The binder covers a mostly helical surface on a MarR family DNA-binding transcriptional regulator from Actinomycetes. That surface includes an arginine-rich helix near the N terminus, a hydrophobic patch bordered by a loop, and the C-terminal end of the chain.

Target sequence: MDSIDSIQRELTAFSRRARAIASQIHPGLTLVSYAILDHLRDVGGCRGTDLASHFLLDKSTVSRQVATLEKLGLVERSPDPEDQRGQIIHPSEVGAELLRKAGEQRRQAFLSRLAHWSDEDVAVFADLLERYNAEPR

The starting design is a three-helix minibinder of 92 residues: SKPEELLQSKNKEFMALKAELMEKLSGLSSDSKEDFENFFFIQMQNFIKFYRSVAKKKSDFDEIKELGTEAAEFYMNLIRTFADNLIEEENQ

Here is the predicted structure of the unmutated complex.
């Protein structure tokens, strides 16, 4: 089906463009480290084991990504109130600002690409994307 | 639990697919391989979010299993198609 093939091809192009935007924000970030930082903001901080469970990633992978974020000054650690030997990982002020800037840059990229679209067509596109992302079957 | 066991089982299927497709992509540029790994990660996270939402809302495990299996197949097919498109682009 030509429309289905076209959608799949366009998802490929979209993913490549998103990678280019992310690397402009901070060249030291991977997609996984960015996703971890974003999640930490959403939950207000958690343990490394919580990250591994959330993303279904190996503990060693999470440990390396958190270490990278810490080296870049984007996350901080504080004592776990439930376990004094444990650590809660949370965004730093710099990390939170980076996430805000990343969101703004993604928004600007979309606005630029949609600049000549009618308001009606933008609304239809948004509705269709929401239905696509919500529809598993 | 049965829903968590199924999630772990589907995660193993995603990882097996990743390994298979990385072999097919082994001759492509490092940029294309990075694009694939990023797309794979995104689709896997989309599946996990969907599955957890279904598992939280539904009490009937047969329904959770049906919806989870259908969703996993959908995202795995997106991943396969993305890999095929990368191969096609490099062969033009």
């Amino acid at each position: 089906m030509d429309s289905i093939d076209s959608i799949q091809r366009e998802l490929t192009a979209f993913s490549r463009r998103a990678r280019a935007i992310a690397s402009q924000i901070h060249p030291g970030l991977t997609l996984v480290s960015y996703a971890i930082l974003d999640h930490l903001r959403d939950v207000g901080g958690c343990r490394g084991t919580d990250l591994a469970s959330h993303f279904l990633l190996d503990k060693s992978t999470v440990s390396r990504q958190v270490a990278t974020l810490e080296k870049l000054g984007l996350v901080e650690r504080s004592p776990d109130p439930e376990d004094q030997r444990g650590q809660i990982i949370h965004p730093s002020e710099v990390g939170a600002e980076l996430l805000r800037k990343a969101g703004e840059q993604r928004r600007q990229a979309f606005l630029s690409r949609l600049a000549h679209w009618s308001d009606e067509d933008v609304a239809v596109f948004a509705d269709l994307l929401e239905r696509y992302n919500a529809e598993p079957r | 639990s049965k829903p968590e066991e199924l999630l772990q089982s589907k995660n193993k299927e995603f990882m097996a697919l990743k390994a298979e497709l990385m072999e097919k992509l082994s001759g492509l540029s490092s940029d294309s391989k990075e694009d694939f790994e990023n797309f794979f990660f995104i689709q896997m996270q989309n599946f996990i979010k969907f599955y957890r939402s279904v598992a939280k809302k539904k009490s009937d495990f047969d329904e959770i299993k049906e919806l989870g299996t259908e969703a996993a197949e959908f995202y795995m097919n997106l991943i396969r198609t993305f890999a095929d498109n990368l191969i096609e682009e490099e062969n033009q």

Binder helix 2 lies across target L31, V32, A35 and F55, and joins helix 1 in contacting target L56. Helix 3 reaches target Q8, T12 and Y132, while acidic binder residues pair with target R16 and R19.

Every gain, loss or lack of change described here is computed rather than measured, as is every structure. Each variant is made from the running best, initially the starting design, and all replacements are in the binder.

## Variant 1: L78->Q

Problem: L78, on binder helix 3, only grazes target Q8, L11 and Y132. What does L78->Q do?

Solution: Computed binding goes down sharply. Q78 has no stable target contact, and binder E34, D35 and T81 lose their packing against target R19, R16 and Q8, respectively. The leucine may help seat the helices in a way glutamine cannot.

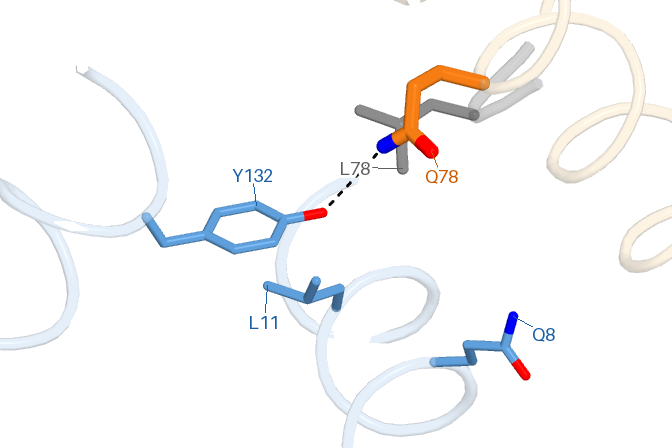
Binder L78->Q, with the old side chain in gray, the new one in orange, and target Q8, L11 and Y132 in blue. Only one of the repeated predictions is pictured each time, with dashes for its possible hydrogen bonds; a bond that most other predictions lack is treated as absent in the text.

## Variant 2: D31->Q/F41->I/N85->S

Problem: On binder helix 2, D31 brushes target R19, and F41 rests against target L31, V32, A35 and F55. On helix 3, N85 skims target Q8, R9 and T12. How does D31->Q/F41->I/N85->S fare?

Solution: It is a far poorer predicted binder, and cannot be placed reliably on the target. Losing the aromatic ring from the hydrophobic patch is a plausible cause, though this variant cannot separate the three replacements.

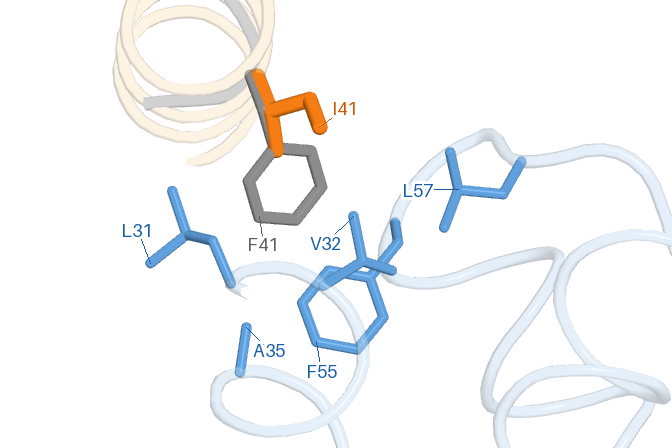
Binder F41->I, overlaid on the earlier design's pose, with target L31, V32, A35, F55 and L57.

## Variant 3: I42->L/R52->Q/L86->P

Problem: On binder helix 2, I42 contacts target L31, while R52 lies against target H54 and hydrogen-bonds to the target backbone at S53 and H54. L86, on helix 3, just reaches target R16. What follows from I42->L/R52->Q/L86->P?

Solution: The combination is predicted to be harmful. L42 and P86 keep the old contacts, but Q52 has no steady partner, and binder E89 loses its salt bridge to target R16. Glutamine may be too short to replace the arginine, and proline may distort helix 3.

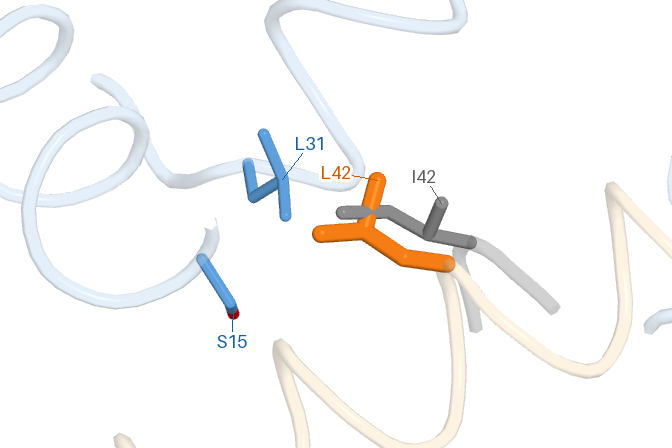
Binder I42->L beside target S15 and L31.

## Variant 4: D31->S

Problem: Binder D31, on helix 2, has only a marginal contact with target R19. Does D31->S matter?

Solution: It is predicted to be harmless but brings no gain, so it is not kept. S31 still brushes target R19, although binder D35 stops packing against target R16. The charge at position 31 seems to contribute little in this design.

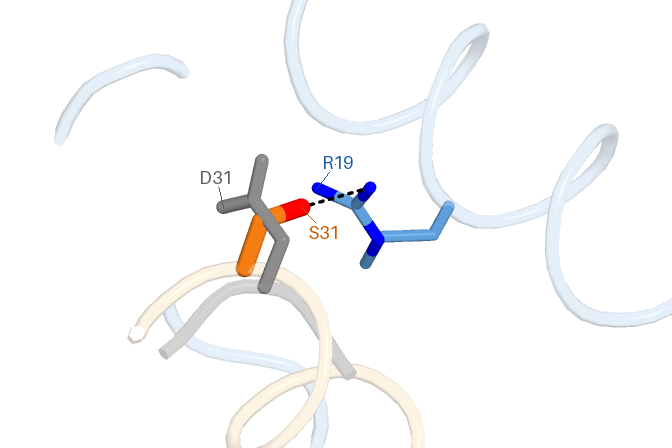
Binder D31->S beside target R19.

## Variant 5: R52->H

Problem: Binder R52 leans on target H54 and bonds to the backbone of target S53 and H54. What happens with R52->H?

Solution: Computed binding goes down. H52 makes no lasting contact with the target. Arginine's long, charged side chain suits backbone carbonyls at the end of a helix, and histidine probably lacks the reach.

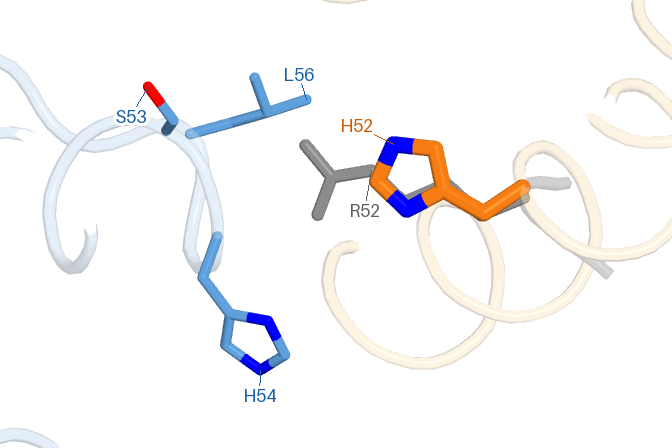
Binder R52->H with target S53, H54 and L56.

## Variant 6: N85->Q

Problem: Binder N85, on helix 3, lightly touches target Q8, R9 and T12. What comes of lengthening it with N85->Q?

Solution: Computed binding is about unchanged, and the running best stays. Q85 holds no steady contact, but the asparagine's contacts are faint in this design, so there is presumably little to lose.

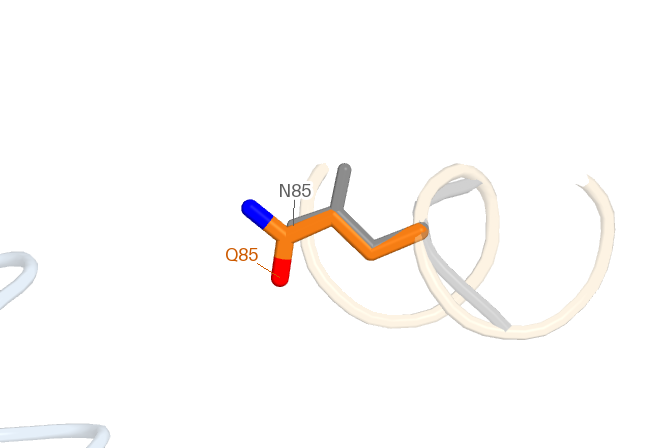
Binder N85->Q, with the old binder overlaid on the new pose and no target residue near enough to draw.

## Variant 7: R52->L

Problem: Binder R52 both packs against target H54 and hydrogen-bonds to the backbone there. How does the nonpolar replacement R52->L perform?

Solution: The variant is much less likely to bind, by the model, which finds no dependable arrangement for the complex. Leucine's side chain cannot donate hydrogen bonds, which suggests that hydrophobic bulk is not enough here.

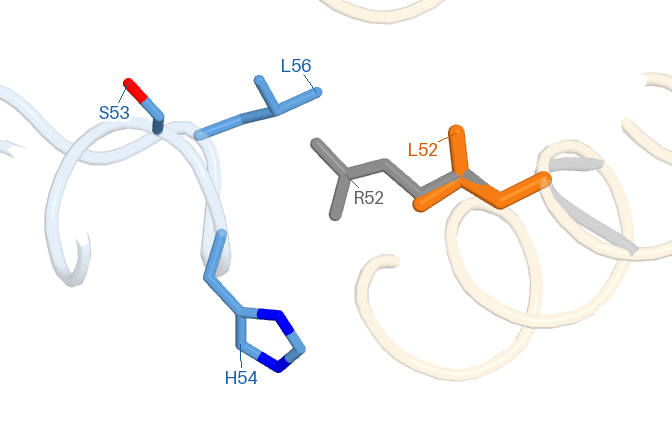
Binder R52->L, overlaid on the earlier design's pose, with target S53, H54 and L56.

## Variant 8: F41->M

Problem: The ring of binder F41 sits against target L31, V32, A35 and F55. What is the effect of F41->M, which keeps the position hydrophobic?

Solution: It is predicted to be very harmful, and no trustworthy pose emerges. The patch probably needs a broad, rigid ring, which neither flexible methionine nor the isoleucine of variant 2 supplies.

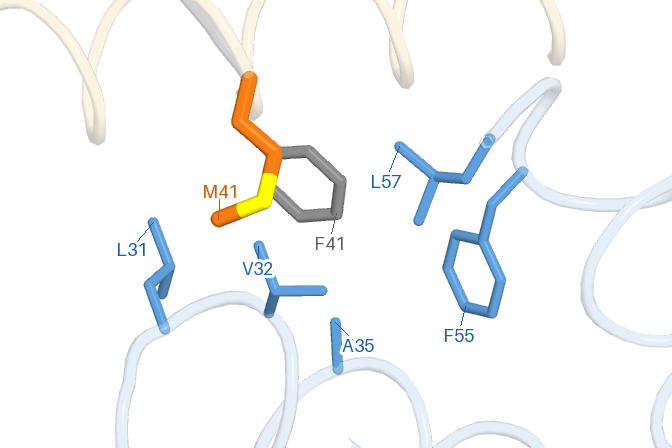
Binder F41->M, overlaid on the earlier design's pose, with target L31, V32, A35, F55 and L57.

## Variant 9: R52->E

Problem: Binder R52 brings a positive charge to the backbone of target S53 and H54. What if R52->E reverses it?

Solution: Computed binding goes down steeply, leaving the binder's placement uncertain. Glutamate cannot donate hydrogen bonds to carbonyl oxygens and may repel them. All the replacements tried here are consistent with a need for a long, positive donor.

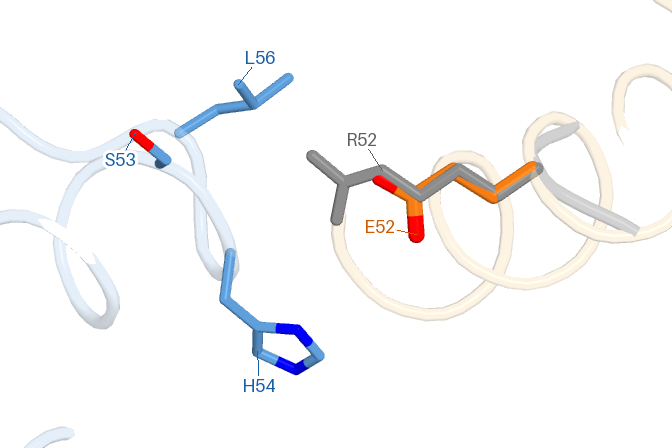
Binder R52->E, overlaid on the earlier design's pose, with target S53, H54 and L56.

## Variant 10: F39->S

Problem: Binder F39, on helix 2, grazes target L11 and S15. What does removing its ring with F39->S do?

Solution: The variant is about as likely to bind, by the model, and is not carried forward. S39 has no regular target contact. Unlike binder F41, this phenylalanine appears to be peripheral to the interface.

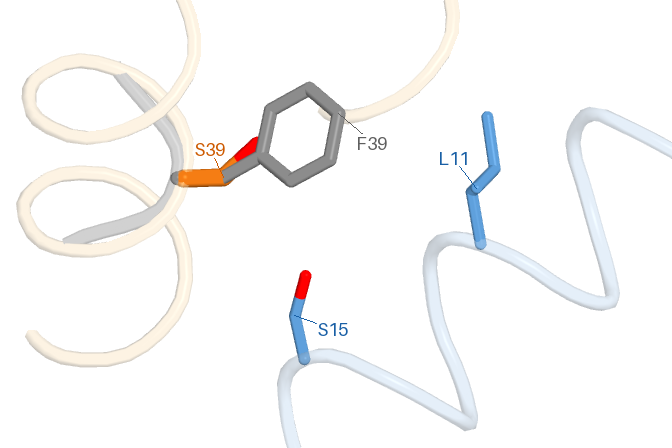
Binder F39->S near target L11 and S15.

## Variant 11: M44->K

Problem: Binder M44, on helix 2, makes glancing contact with target F55, L56 and L57. How does M44->K turn out?

Solution: It is predicted to be helpful, and the variant becomes the running best. K44 hydrogen-bonds to the backbone of target L56, and binder L86 now packs against target R16. Although the target's side chains here are hydrophobic, its loop offers a backbone carbonyl, which likely gives lysine a specific anchor that methionine lacks.

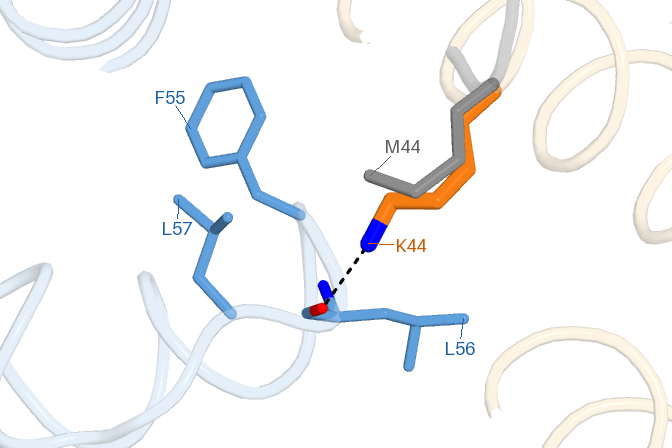
Binder M44->K with target F55, L56 and L57.

## Variant 12: L78->E

Problem: With K44 in place, binder L78 only skims target Y132. What results from L78->E?

Solution: Computed binding holds about level, and the replacement is not adopted. E78 hydrogen-bonds to target Y132, and binder F74 gains contact with target R137. These gains may offset the loss of leucine. Glutamine formed no such bond, though it was tried in a different background.

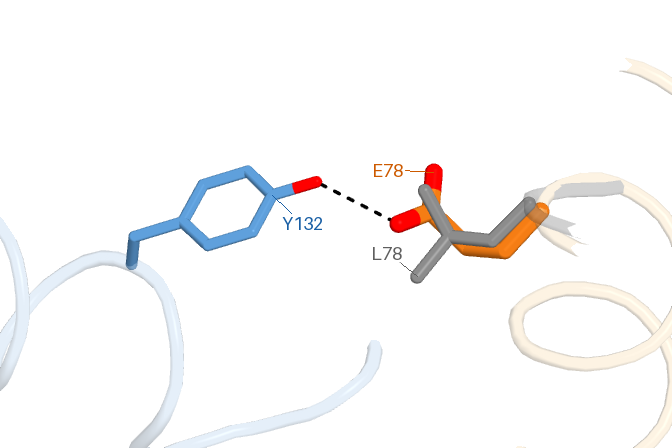
Binder L78->E beside target Y132.

## Variant 13: D35->W

Problem: Binder D35, on helix 2, lies against target R16 and R19 and forms salt bridges with both. What does D35->W change?

Solution: The result is a poorer predicted binder. W35 spreads over target T12, S15, R16 and R19 but cannot form salt bridges, and binder D31 and E34 lose theirs to target R19. Charge pairing seems to be worth more on this helix than added bulk.

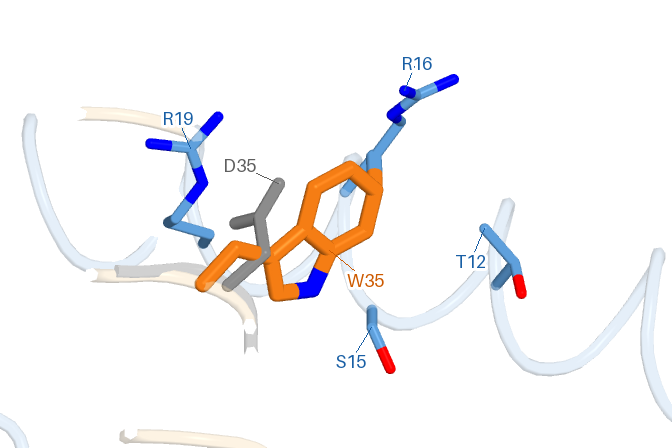
Binder D35->W with target T12, S15, R16 and R19.

## Variant 14: N85->S

Problem: In the running best, binder N85 hydrogen-bonds to the backbone of target Q8, and both bonds to and packs against target T12. How does N85->S do on its own?

Solution: Computed binding goes down. S85 keeps only the hydrogen bond to target T12, and binder L86 loses its packing on target R16. Serine is probably too short to bridge neighboring turns of the target helix.

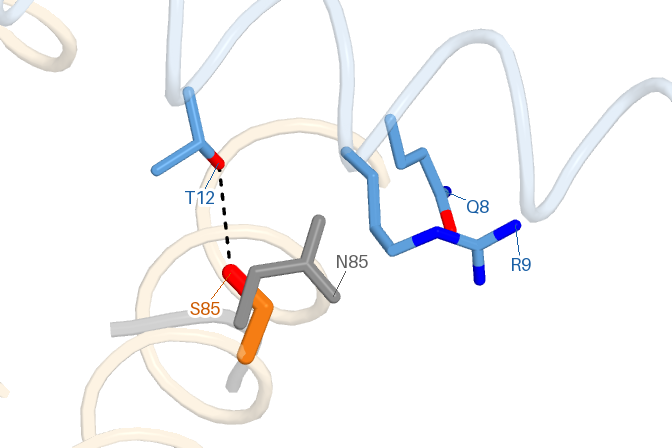
Binder N85->S with target Q8, R9 and T12.

## Variant 15: A16->G/K58->S/E66->K

Problem: Binder A16 on helix 1, K58 in a loop and E66 on helix 3 all lack steady target contacts. What is the effect of A16->G/K58->S/E66->K?

Solution: This variant is more likely to bind, by the model, so all three replacements join K44 in the running best. None of the new residues engages the target consistently. The contacts do not explain the gain, and no single replacement can be credited.

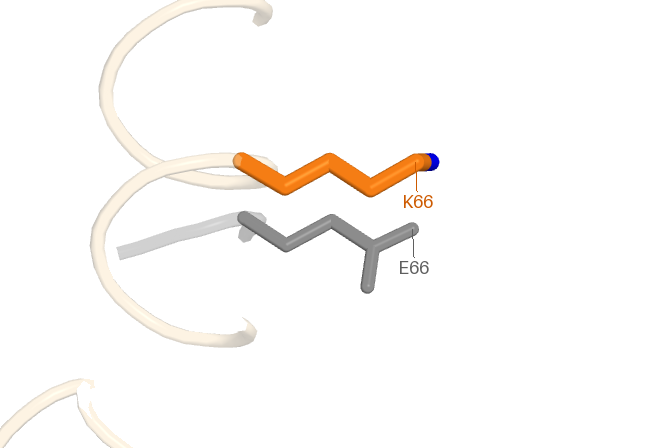
Binder E66->K, with no target residue near enough to draw.

## Variant 16: E89->D

Problem: Binder E89, near the end of helix 3, forms a salt bridge with target R16. What happens when E89->D shortens it?

Solution: Computed binding goes up, and D89 enters the running best. It pairs with both target R9 and R16. Elsewhere, binder E70 gains a salt bridge to target R137, while binder F50 loses contact with target E135. The shorter side chain may hold its charge better between the two arginines.

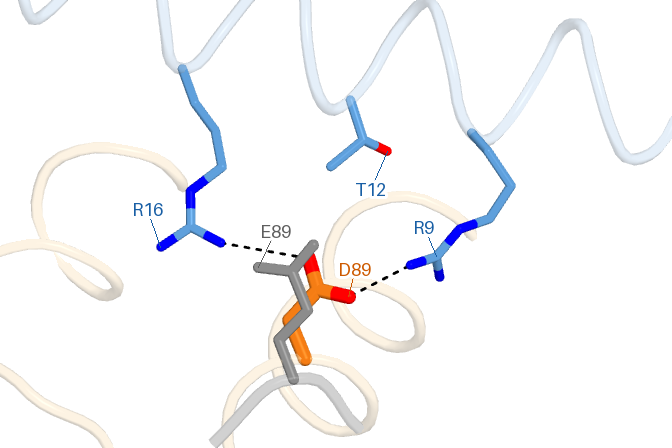
Binder E89->D with target R9, T12 and R16.

## Variant 17: E88->Y

Problem: Binder E88, on helix 3, now forms a salt bridge with target R9. How does E88->Y fare?

Solution: The replacement is predicted to be harmless, and the running best is unchanged. Y88 merely brushes target R9, and binder N38 loses its packing against target R19. The bridge may be dispensable because binder D89 also pairs with target R9.

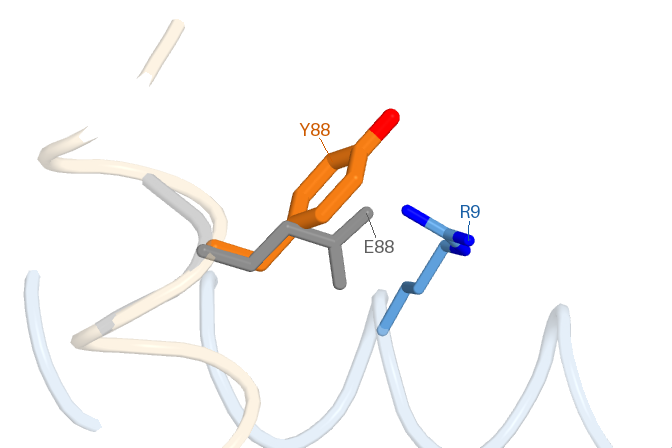
Binder E88->Y beside target R9.

## Variant 18: N85->E

Problem: Binder N85 now nestles against target R9 and T12, hydrogen-bonding to both. What comes of placing an acid there with N85->E?

Solution: The variant is a much poorer predicted binder. E85 scarcely reaches target T12, binder S32 loses its hydrogen bond to target R16, and binder E34 loses its packing and salt bridge with target R19. Despite the nearby arginines, this site seems to suit a compact amide that can both donate and accept hydrogen bonds. The equally long glutamine was tolerated, but in a design where N85 was hardly engaged.

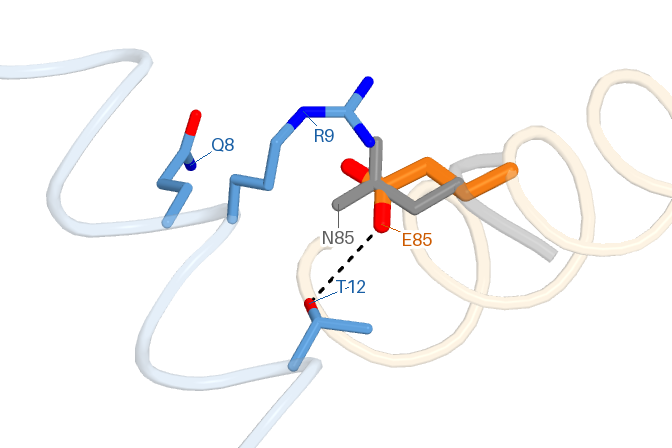
Binder N85->E with target Q8, R9 and T12.

## Variant 19: Q45->R

Problem: Binder Q45, on helix 2, rests on target F55 and hydrogen-bonds to its backbone. What does Q45->R do?

Solution: It is predicted to be strongly harmful. R45 still touches target F55 but loses the hydrogen bond. Binder N38 and F39 lose their packing on target R19 and S15, respectively, and binder N85 loses its bond to target T12. The larger side chain may shift the binder across the surface.

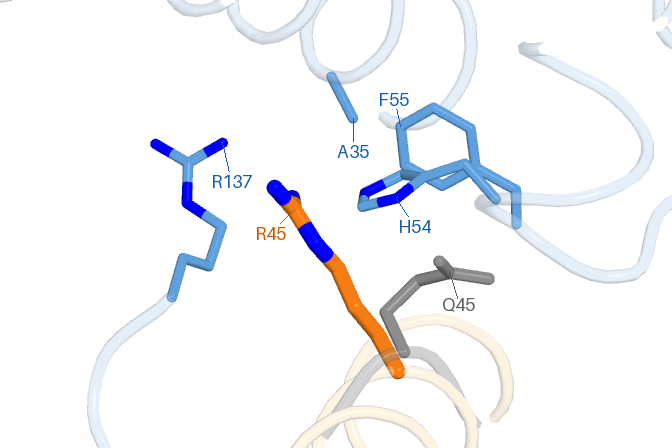
Binder Q45->R with target A35, H54, F55 and R137.

## The resulting design

The best design overall is variant 16, which carries A16->G/M44->K/K58->S/E66->K/E89->D. It is a far better predicted binder than the start, and its interface is modelled with confidence.

Final sequence: SKPEELLQSKNKEFMGLKAELMEKLSGLSSDSKEDFENFFFIQKQNFIKFYRSVAKKSSDFDEIKKLGTEAAEFYMNLIRTFADNLIEDENQ

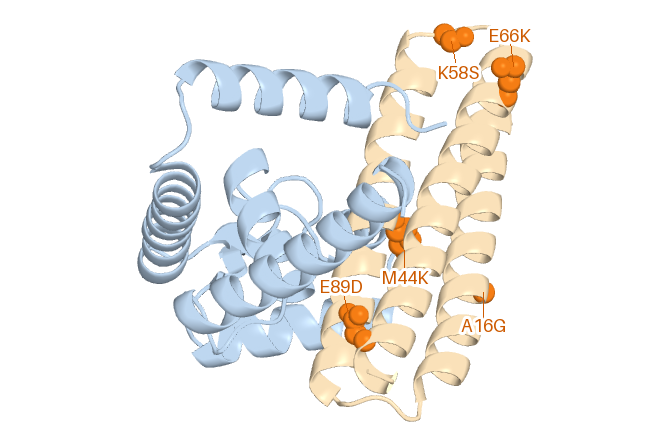
The whole final complex, with the target in pale blue, the binder in pale orange and the side chains that differ from the start as orange spheres.

## What this target wants

On binder helix 2, the predictions favor an aromatic ring at position 41 against target L31, V32, A35 and F55. Beside it, they favor donors of suitable length for the target backbone from S53 to L56: lysine at 44, glutamine at 45 and arginine at 52.

Facing the target's arginine-rich helix, they favor aspartates at binder positions 35 and 89, which together pair with target R9, R16 and R19, and asparagine at 85 against target R9 and T12. Binder positions 31, 39 and 88 each tolerate the single replacement tried. Leucine serves at 78, as does a glutamate that bonds to target Y132.

The predictions argue against giving up the ring at binder position 41, shortening or reversing the charge of the arginine at 52, or placing arginine at 45 or glutamine at 78. They also disfavor trading the acid at 35 for bulk, and replacing a well-engaged asparagine at 85 with serine or glutamate.